# Fitting an antibody to the surface of RibT

How can one antibody cover a surface that is both greasy and charged? This site on the protein RibT mixes hydrophobic side chains, acidic and basic groups, and backbone available for hydrogen bonding. Any polar group that loses its water needs a new partner.

RibT sequence: MLIRYKKSFEKIAMGLLSFMPNEKDLKQLQQTIKDYETDTDRQLFLWKEDEDIVGAIGVEKKDSEVEIRHISVNPSHRHQGIGKQMMDALKHLFKTQVLVPNELTQSFFERCQGQQDQDISYNN

Starting antibody Fv: VH: EVQLVESGGGLVQPGGSLRLSCAASGFTFSKYAMNWVRQAPGKGLEWVGQIMSKAKGFTTHYAESVKGRFTISRDDSKNSLYLQMNSLKTEDTAVYYCARIGHFFADLDYWGQGTTVTVSS VL: DIVMTQTPLSLSVTPGQPASISCKSSQSVTLMEEFTFLNWVLQKPGQSPQRLIYEASKRASGVPDRFSGSGSGTDFTLKISRVEAEDVGVYYCMQTYDLITFGQGTKLEIK

A model of the two together, with the target as the first chain:
């Protein structure tokens, strides 16, 4: 189930975001979280399975396009279709807008458009 | 600055036709879903219909009260939204507003000034 | 097909006093129990409608903090903590969950 990021989830959100290629140190992660907390055009969502938060997806409004800036699934829950489930929920939430990837999320976005059950992981 | 300007309102007899226009500026019109909303004299707001962006296939939806009589279209090269109204009835008398869909949860974030349509003998 | 019902349809309020408007939807306008497609619109006398509250509780730019929205699912409330003369107008709730429908409107007047 898709939920909004809240300050109480900061530690686990930083852990999920640390799997992204551009999120390499603590200072950068702290700034990324702060941007999601303070910029009204940026929103961070989390994916909850039962009592566990196992995924993150972050977006930015650019005009009427919604850019997917971050997407990550906990390695312990990969190959369960969570990446596609997060994308489908996001499409439902933003049904009147156009979702677009950025350079870092392009590969994940393209795999989800094939309607295949895929998980995405990132390595440095 | 976002601006929406309606035009084409006027007096028309029952059974007649009228075409409204909405000129948009200050934003990338082609990327936004657009709506028509009307307000009869002394009455509340009533949604008329919407047209989606090109990326959403220009899909249209209409309120039941106007379905089959009204047609929404757009010309992205002219930043313009249109409402073709046919088989007009006296209950179609209203101020007609165009309004833009907002970017997160589909609110109506900007509204025009409105154009008045009077359907009378 | 979602019906929005506002109460009351009219309010007369002494300046500085609070005001409260209820809006009920015929079915839930909250997606995934988290995301609410409920908005409040204000039409001041002689003006076009303008956005007041979006996502049930978020104030639009330039809206004073004396305005607050709350609720989820089917039950929503708009509150004005201290009514001022410029708050006169008609307040509409509006759902955007399945197409768009408005409540009947609530006319706010100063007595």
């Amino acid at each position: 189930m898709l939920i909004r990021y809240k300050k109480s989830f900061e530690k686990i959100a930083m852990g999920l975001l640390s799997f992204m290629p551009n999120e390499k140190d603590l200072k950068q992660l702290q700034q990324t979280i702060k941007d999601y907390e303070t910029d009204t055009d940026r929103q961070l969502f989390l994916w909850k399975e039962d009592e566990d938060i196992v995924g993150a997806i972050g977006v930015e409004k650019k005009d009427s396009e919604v850019e997917i800036r971050h997407i990550s699934v906990n390695p312990s829950h990969r190959h369960q279709g969570i990446g596609k489930q997060m994308m489908d929920a996001l499409k439902h939430l933003f049904k009147t807008q156009v979702l677009v990837p950025n350079e870092l999320t392009q590969s994940f976005f393209e795999r989800c458009q094939g309607q295949q059950d895929q998980d995405i992981s990132y390595n440095n | 600055e976002v601006q929406l300007v309606e035009s084409g309102g006027g007096l028309v007899q029952p059974g007649g036709s009228l075409r409204l226009s909405c000129a948009a500026s200050g934003f990338t019109f082609s990327k936004y879903a657009m709506n028509w909303v009307r307000q009869a004299p002394g009455k509340g707001l009533e949604w008329v219909g919407q047209i989606m962006s090109k990326a959403k296939g220009f899909t249209t939806h209409y309120a039941e009260s106007v379905k089959g009589r009204f047609t929404i279209s757009r010309d992205d090269s002219k930043n313009s939204l249109y409402l073709q109204m046919n088989s007009l009835k006296t209950e179609d008398t209203a101020v007609y507003y165009c309004a833009r869909i907002g970017h997160f949860f589909a609110d109506l974030d900007y509204w025009g000034q409105g154009t008045t349509v009077t359907v009378s003998s | 097909d979602i019906v929005m019902t506002q109460t009351p349809l009219s309010l007369s309020v002494t300046p500085g006093q609070p005001a409260s408007i209820s809006c009920k939807s015929s079915q839930s306008v909250t997606l995934m129990e988290e995301f609410t497609f409920l908005n409040w619109v204000l039409q001041k006398p002689g003006q076009s409608p303008q956005r007041l509250i979006y996502e049930a509780s978020k104030r639009a730019s330039g809206v004073p903090d004396r305005f607050s929205g709350s609720g989820s699912g089917t039950d929503f409330t708009l509150k004005i903590s201290r009514v001022e003369a410029e708050d006169v107008g008609v307040y509409y709730c509006m759902q955007t969950y399945d197409l768009i429908t408005f409540g009947q409107g609530t006319k706010l007047e100063i007595k």

All structures and binding effects here are computed, so they are plausible guesses rather than measurements. Antibody residues carry the prefix VH or VL, and all others belong to RibT. Numbering is sequential along each chain. Each mutant is compared with the template, the best design so far.

## VL E55Y + T96V

VL Glu55, in CDR-L2, forms a salt bridge with RibT's Arg4, while VL Thr96, in CDR-L3, only grazes Lys95. Does this mutant gain or lose affinity?

It loses a great deal of predicted affinity and is dropped. No reliable binding arrangement emerges, so its contacts are unknown. Depriving Arg4 of its charged partner is a plausible cause, but the two mutations cannot be separated.

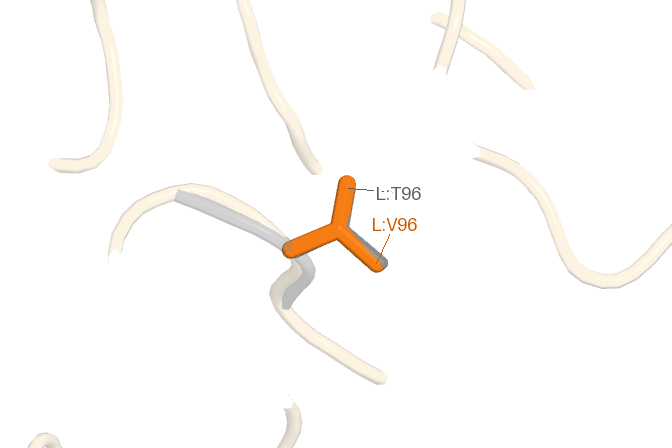
VL T96V overlaid on the template's pose, with the old side chain gray and the new one orange; RibT residues, blue in other close-ups, are too distant to appear. Each close-up shows one of several predicted models, with close polar atoms joined by dashes; the text goes by what most predictions agree on, which may be fewer bonds.

## VH K56L

VH Lys56, in CDR-H2, brushes Lys95, Thr96 and Gln97. Would leucine make a stronger or weaker binder?

Stronger, by prediction, and this mutant becomes the template. Leucine rests against Thr96 and Gln97. It probably covers their carbon atoms better, and removing a positive charge near Lys95 may also help.

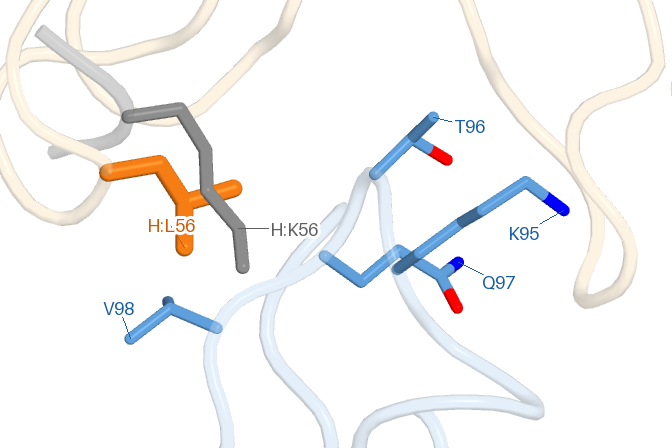
VH K56L beside RibT's Lys95, Thr96, Gln97 and Val98.

## VH H103D + VL E34F + VL K58E

VH His103, in CDR-H3, makes a backbone hydrogen bond to Gln97. VL Glu34, in CDR-L1, lies against Ile3 and Arg4 and hydrogen-bonds to the latter's backbone. VL Lys58, in CDR-L2, sits near the similarly charged Arg4. Does the antibody attach better after these mutations?

No, it is predicted to attach far less well, and the template stays. The complex is too uncertain to interpret. Phenylalanine cannot replace glutamate's hydrogen bond, but any of the mutations could be responsible.

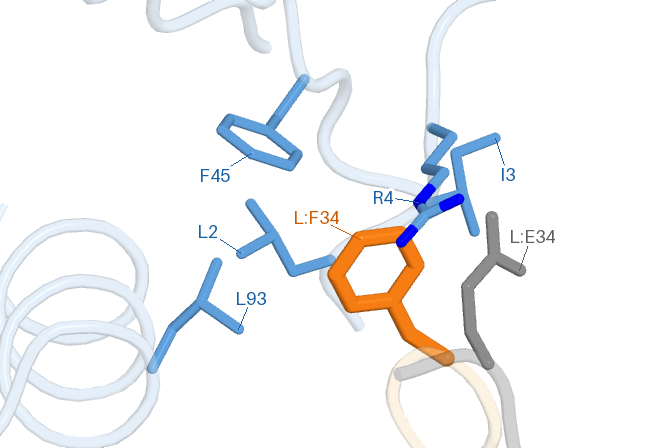
VL E34F with RibT's Leu2, Ile3, Arg4, Phe45 and Leu93.

## VH F104R

VH Phe104, in CDR-H3, nestles among Gln43, Lys61, Val66 and Phe94. Does arginine raise or lower affinity?

It lowers computed affinity sharply and is discarded. The likely cost is trading aromatic packing for a positive charge beside Lys61. CDR-H1 also loses its hydrogen bond to Ser64 and salt bridge to Glu65, and new bonds to Asp63 apparently fail to compensate.

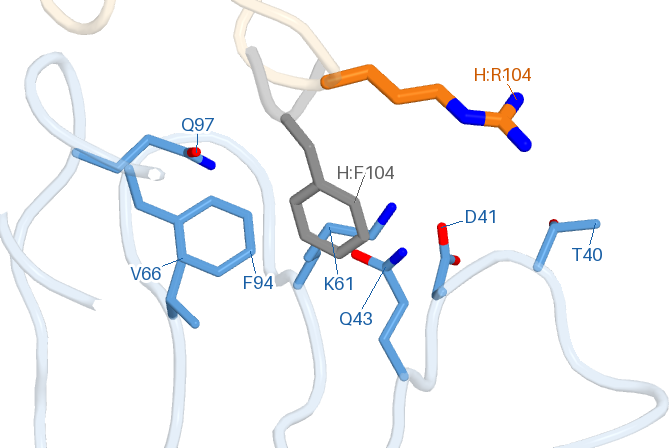
VH F104R among RibT residues including Gln43, Lys61, Val66 and Phe94.

## VH A33V + VH F104L + VL E34M

VH Ala33, in CDR-H1, scarcely reaches Thr96. VH Phe104 occupies the patch around Val66 and Phe94, and VL Glu34 holds the Arg4 backbone. Would you expect a stronger or weaker binder?

Much weaker in the prediction, so the template is retained. Without a trustworthy structure, the cause stays open: crowding by valine, the missing ring and the removed carboxylate are all candidates.

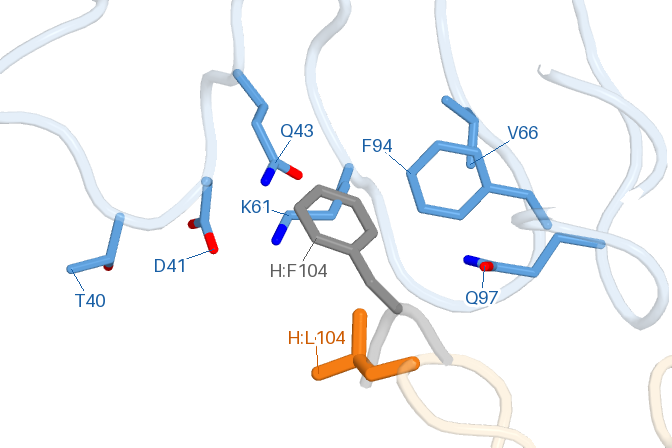
VH F104L among RibT residues including Gln43, Lys61, Val66 and Phe94.

## VL L31Y

VL Leu31, in CDR-L1, leans on the helical residues His92 and Leu93. Does tyrosine improve attachment?

Yes, modelled attachment improves, and the mutation is carried forward. Tyrosine keeps both contacts and reaches Ala89, while neighboring VL Met32 picks up Trp47. The ring probably helps by covering more of the helix.

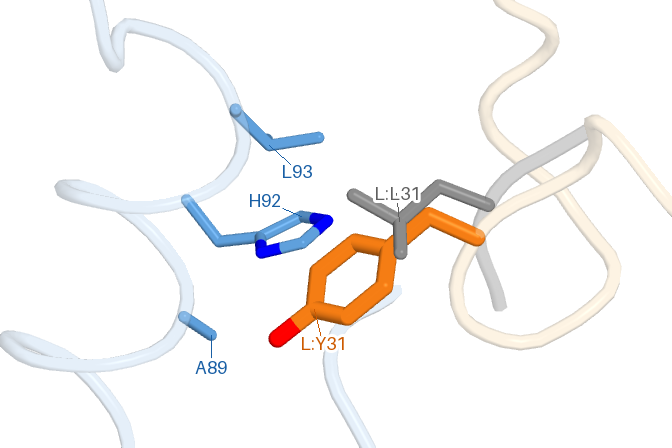
VL L31Y against RibT's Ala89, His92 and Leu93.

## VH H103T

In the current template, VH His103 hydrogen-bonds to the backbone of Asp63. Is affinity gained or lost with threonine?

Neither; predicted affinity is about the same, and the template stands. Threonine gives up that bond and only skims Lys61 and Gln97, suggesting that the bond contributes little overall.

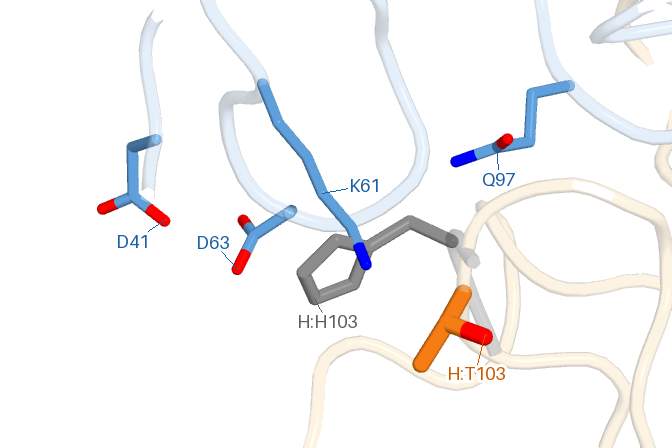
VH H103T near RibT's Asp41, Lys61, Asp63 and Gln97.

## VL D98K

VL Asp98, in CDR-L3, makes marginal contact with Lys95. Would reversing its charge strengthen or weaken binding?

Neither; computed binding is comparable, so aspartate stays. Lysine is equally peripheral, although VL Tyr97 gains contact with His92. Water probably screens the charge at this position.

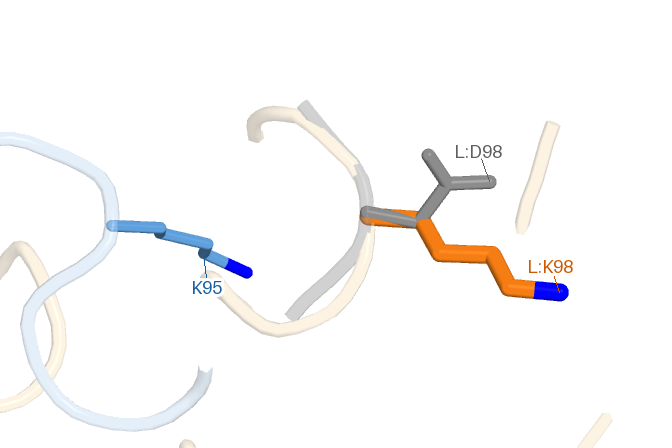
VL D98K near RibT's Lys95.

## VL Y31R

VL Tyr31 covers Ala89, His92 and Leu93. Does the antibody hold on better with arginine here?

No, its predicted hold is far poorer, and tyrosine remains. Arginine still touches His92 and Leu93 and even hydrogen-bonds to His92, but it leaves Ala89 and brings positive charge near Lys95. VL Met32 loses Met1 and Trp47, and VL Thr96 loses a backbone hydrogen bond to Lys95. Repulsion and these losses seem to outweigh both the new bond and extra packing by VH Phe104.

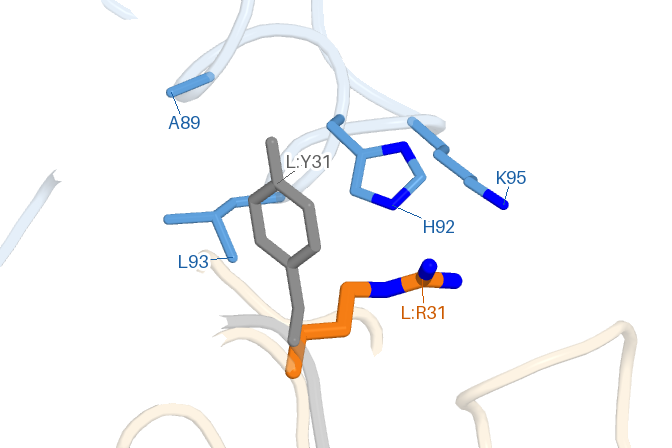
VL Y31R with RibT's Ala89, His92, Leu93 and Lys95.

## VH Y32W + VH H103T + VL E34D

VH Tyr32, in CDR-H1, lies against Asp63 and Ser64 and hydrogen-bonds to Asp63. VH His103 bonds to the backbone of Asp63, and VL Glu34 to that of Arg4. Does this combination gain or lose affinity?

It gains predicted affinity and becomes the template. VH Trp32 covers Asp63 and Ser64, while VH Thr103 meets Gln97 and makes a backbone hydrogen bond to Lys61. VL Asp34 keeps the bond to Arg4 and adds another through its own backbone. Elsewhere, VL Glu33 reaches Met1 and VH Phe104 leaves Lys61.

The new backbone bonds may explain the gain. VH H103T alone is neutral, so the other mutations probably contribute, but their shares are unknown.

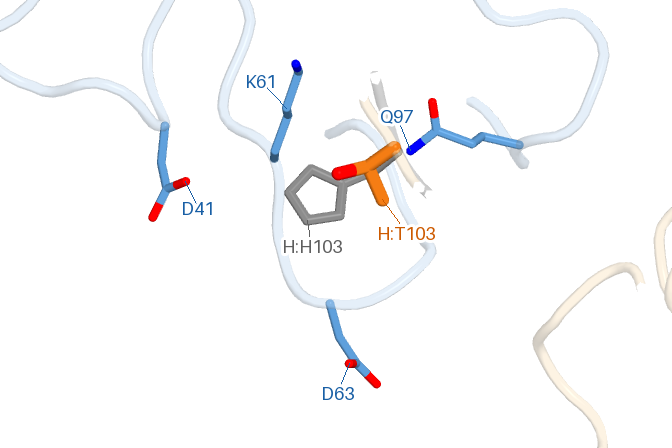
VH H103T in the combined mutant, near RibT's Asp41, Lys61, Asp63 and Gln97.

## VL D34Y

VL Asp34 hydrogen-bonds to Arg4 through both side chain and backbone. Would tyrosine give a stronger or weaker binder?

Far weaker, as modelled, so aspartate is kept. Tyrosine settles against Met1 and Ile3 without the bonds to Arg4, and VH Phe105 loses Phe94. Added packing appears to be a poor substitute for hydrogen bonding along this strand.

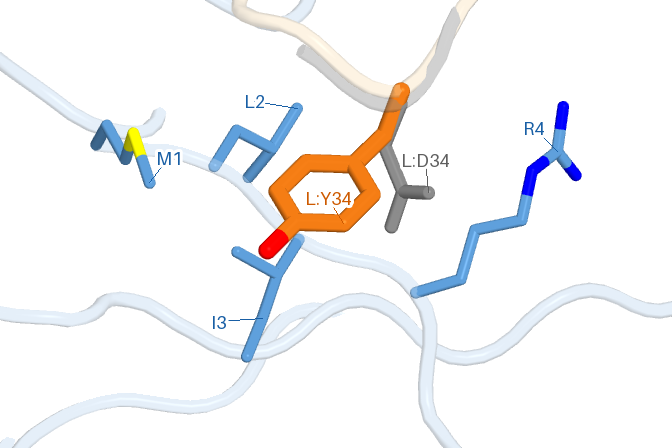
VL D34Y alongside RibT's Met1, Leu2, Ile3 and Arg4.

## VL D98E

VL Asp98 still hardly contacts Lys95. Does the longer glutamate attach the antibody better?

No, predicted attachment is about as before, and the template is unchanged. Glutamate also merely grazes Lys95. Together with the lysine mutant, this suggests that the side chain here matters little.

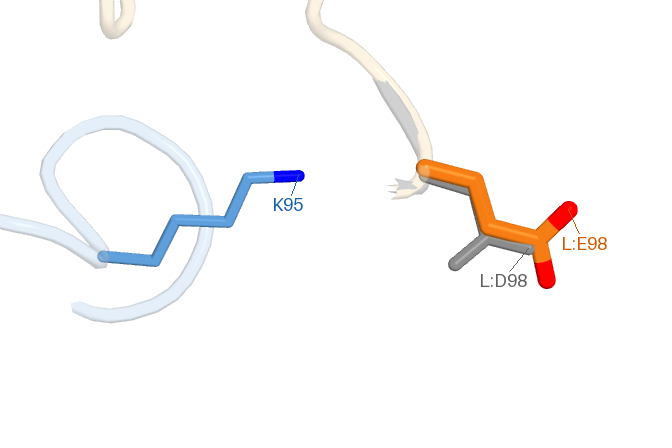
VL D98E near RibT's Lys95.

## VH A33Y + VL Y31W

VH Ala33 just reaches Thr96, and VL Tyr31 now rests on His92 and Leu93. Does enlarging both raise or lower affinity?

Computed affinity falls steeply, and the mutant is set aside. It cannot be placed on RibT with confidence, so contacts offer no explanation. Either ring might be too bulky for its position.

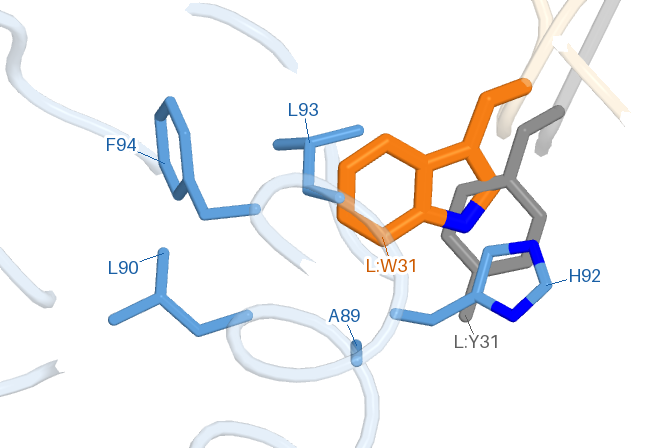
VL Y31W overlaid on the template's pose, with RibT's Ala89, Leu90, His92, Leu93 and Phe94.

## VH I101T + F105L

In CDR-H3, VH Ile101 contacts Thr96, and VH Phe105 lies on Leu93 and Phe94. Would smaller side chains make binding stronger or weaker?

Stronger, by prediction, and both are kept. VH Thr101 retains Thr96 and VH Leu105 retains only Leu93, which VL Tyr31 no longer touches. These contacts do not explain the gain, and neither mutation can be credited alone.

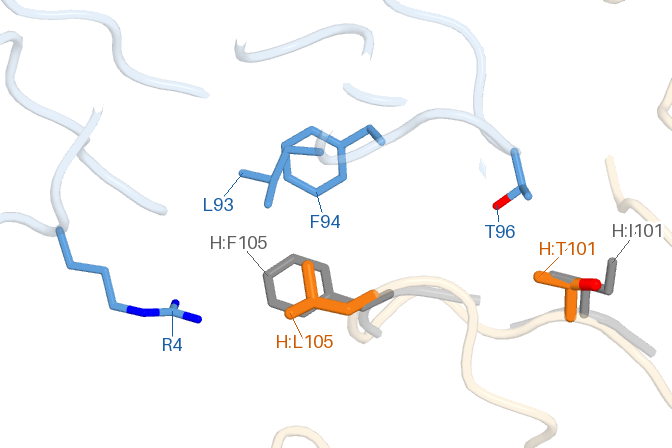
VH I101T + F105L with RibT's Arg4, Leu93, Phe94 and Thr96.

## The design and its site

That last mutant is the best overall, predicted to bind far better than the starting antibody. It carries VH Y32W + K56L + I101T + H103T + F105L and VL L31Y + E34D.

Final sequence: VH: EVQLVESGGGLVQPGGSLRLSCAASGFTFSKWAMNWVRQAPGKGLEWVGQIMSKALGFTTHYAESVKGRFTISRDDSKNSLYLQMNSLKTEDTAVYYCARTGTFLADLDYWGQGTTVTVSS VL: DIVMTQTPLSLSVTPGQPASISCKSSQSVTYMEDFTFLNWVLQKPGQSPQRLIYEASKRASGVPDRFSGSGSGTDFTLKISRVEAEDVGVYYCMQTYDLITFGQGTKLEIK

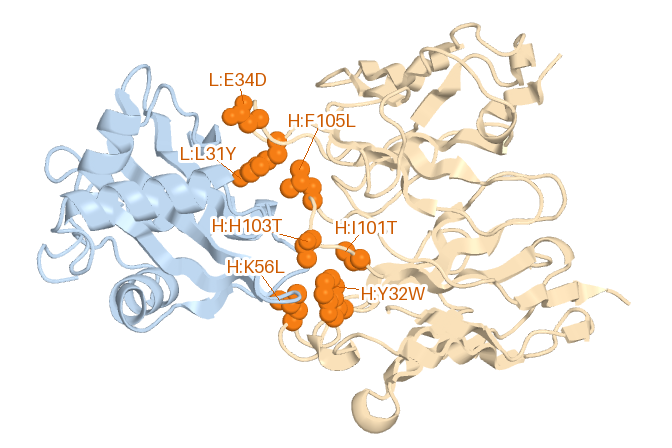
The whole final complex, with RibT pale blue, the antibody pale orange and the mutated side chains as orange spheres.

Along RibT's first strand, the predictions favor a hydrogen-bonding carboxylate at VL 34, flanked by hydrophobic VL Met32 and VL Phe35. VL Glu55 pairs with Arg4, though it is never tested alone. Against the helix, they favor tyrosine at VL 31, with VL Phe37 and VH Leu105 helping to cover Leu93.

Beside Thr96 and Gln97, they prefer leucine to lysine at VH 56. The favored design also has an aromatic ring at VH 32 and backbone hydrogen bonds to Lys61, Ser64 and Lys95, while VL 98 tolerates either charge.

The predictions argue against arginine at VH 104 or VL 31, where it meets a RibT lysine, and against trading the carboxylate at VL 34 for a bulky, uncharged side chain. Enlarging VH Ala33 also deserves caution, although that evidence comes only from combined mutations.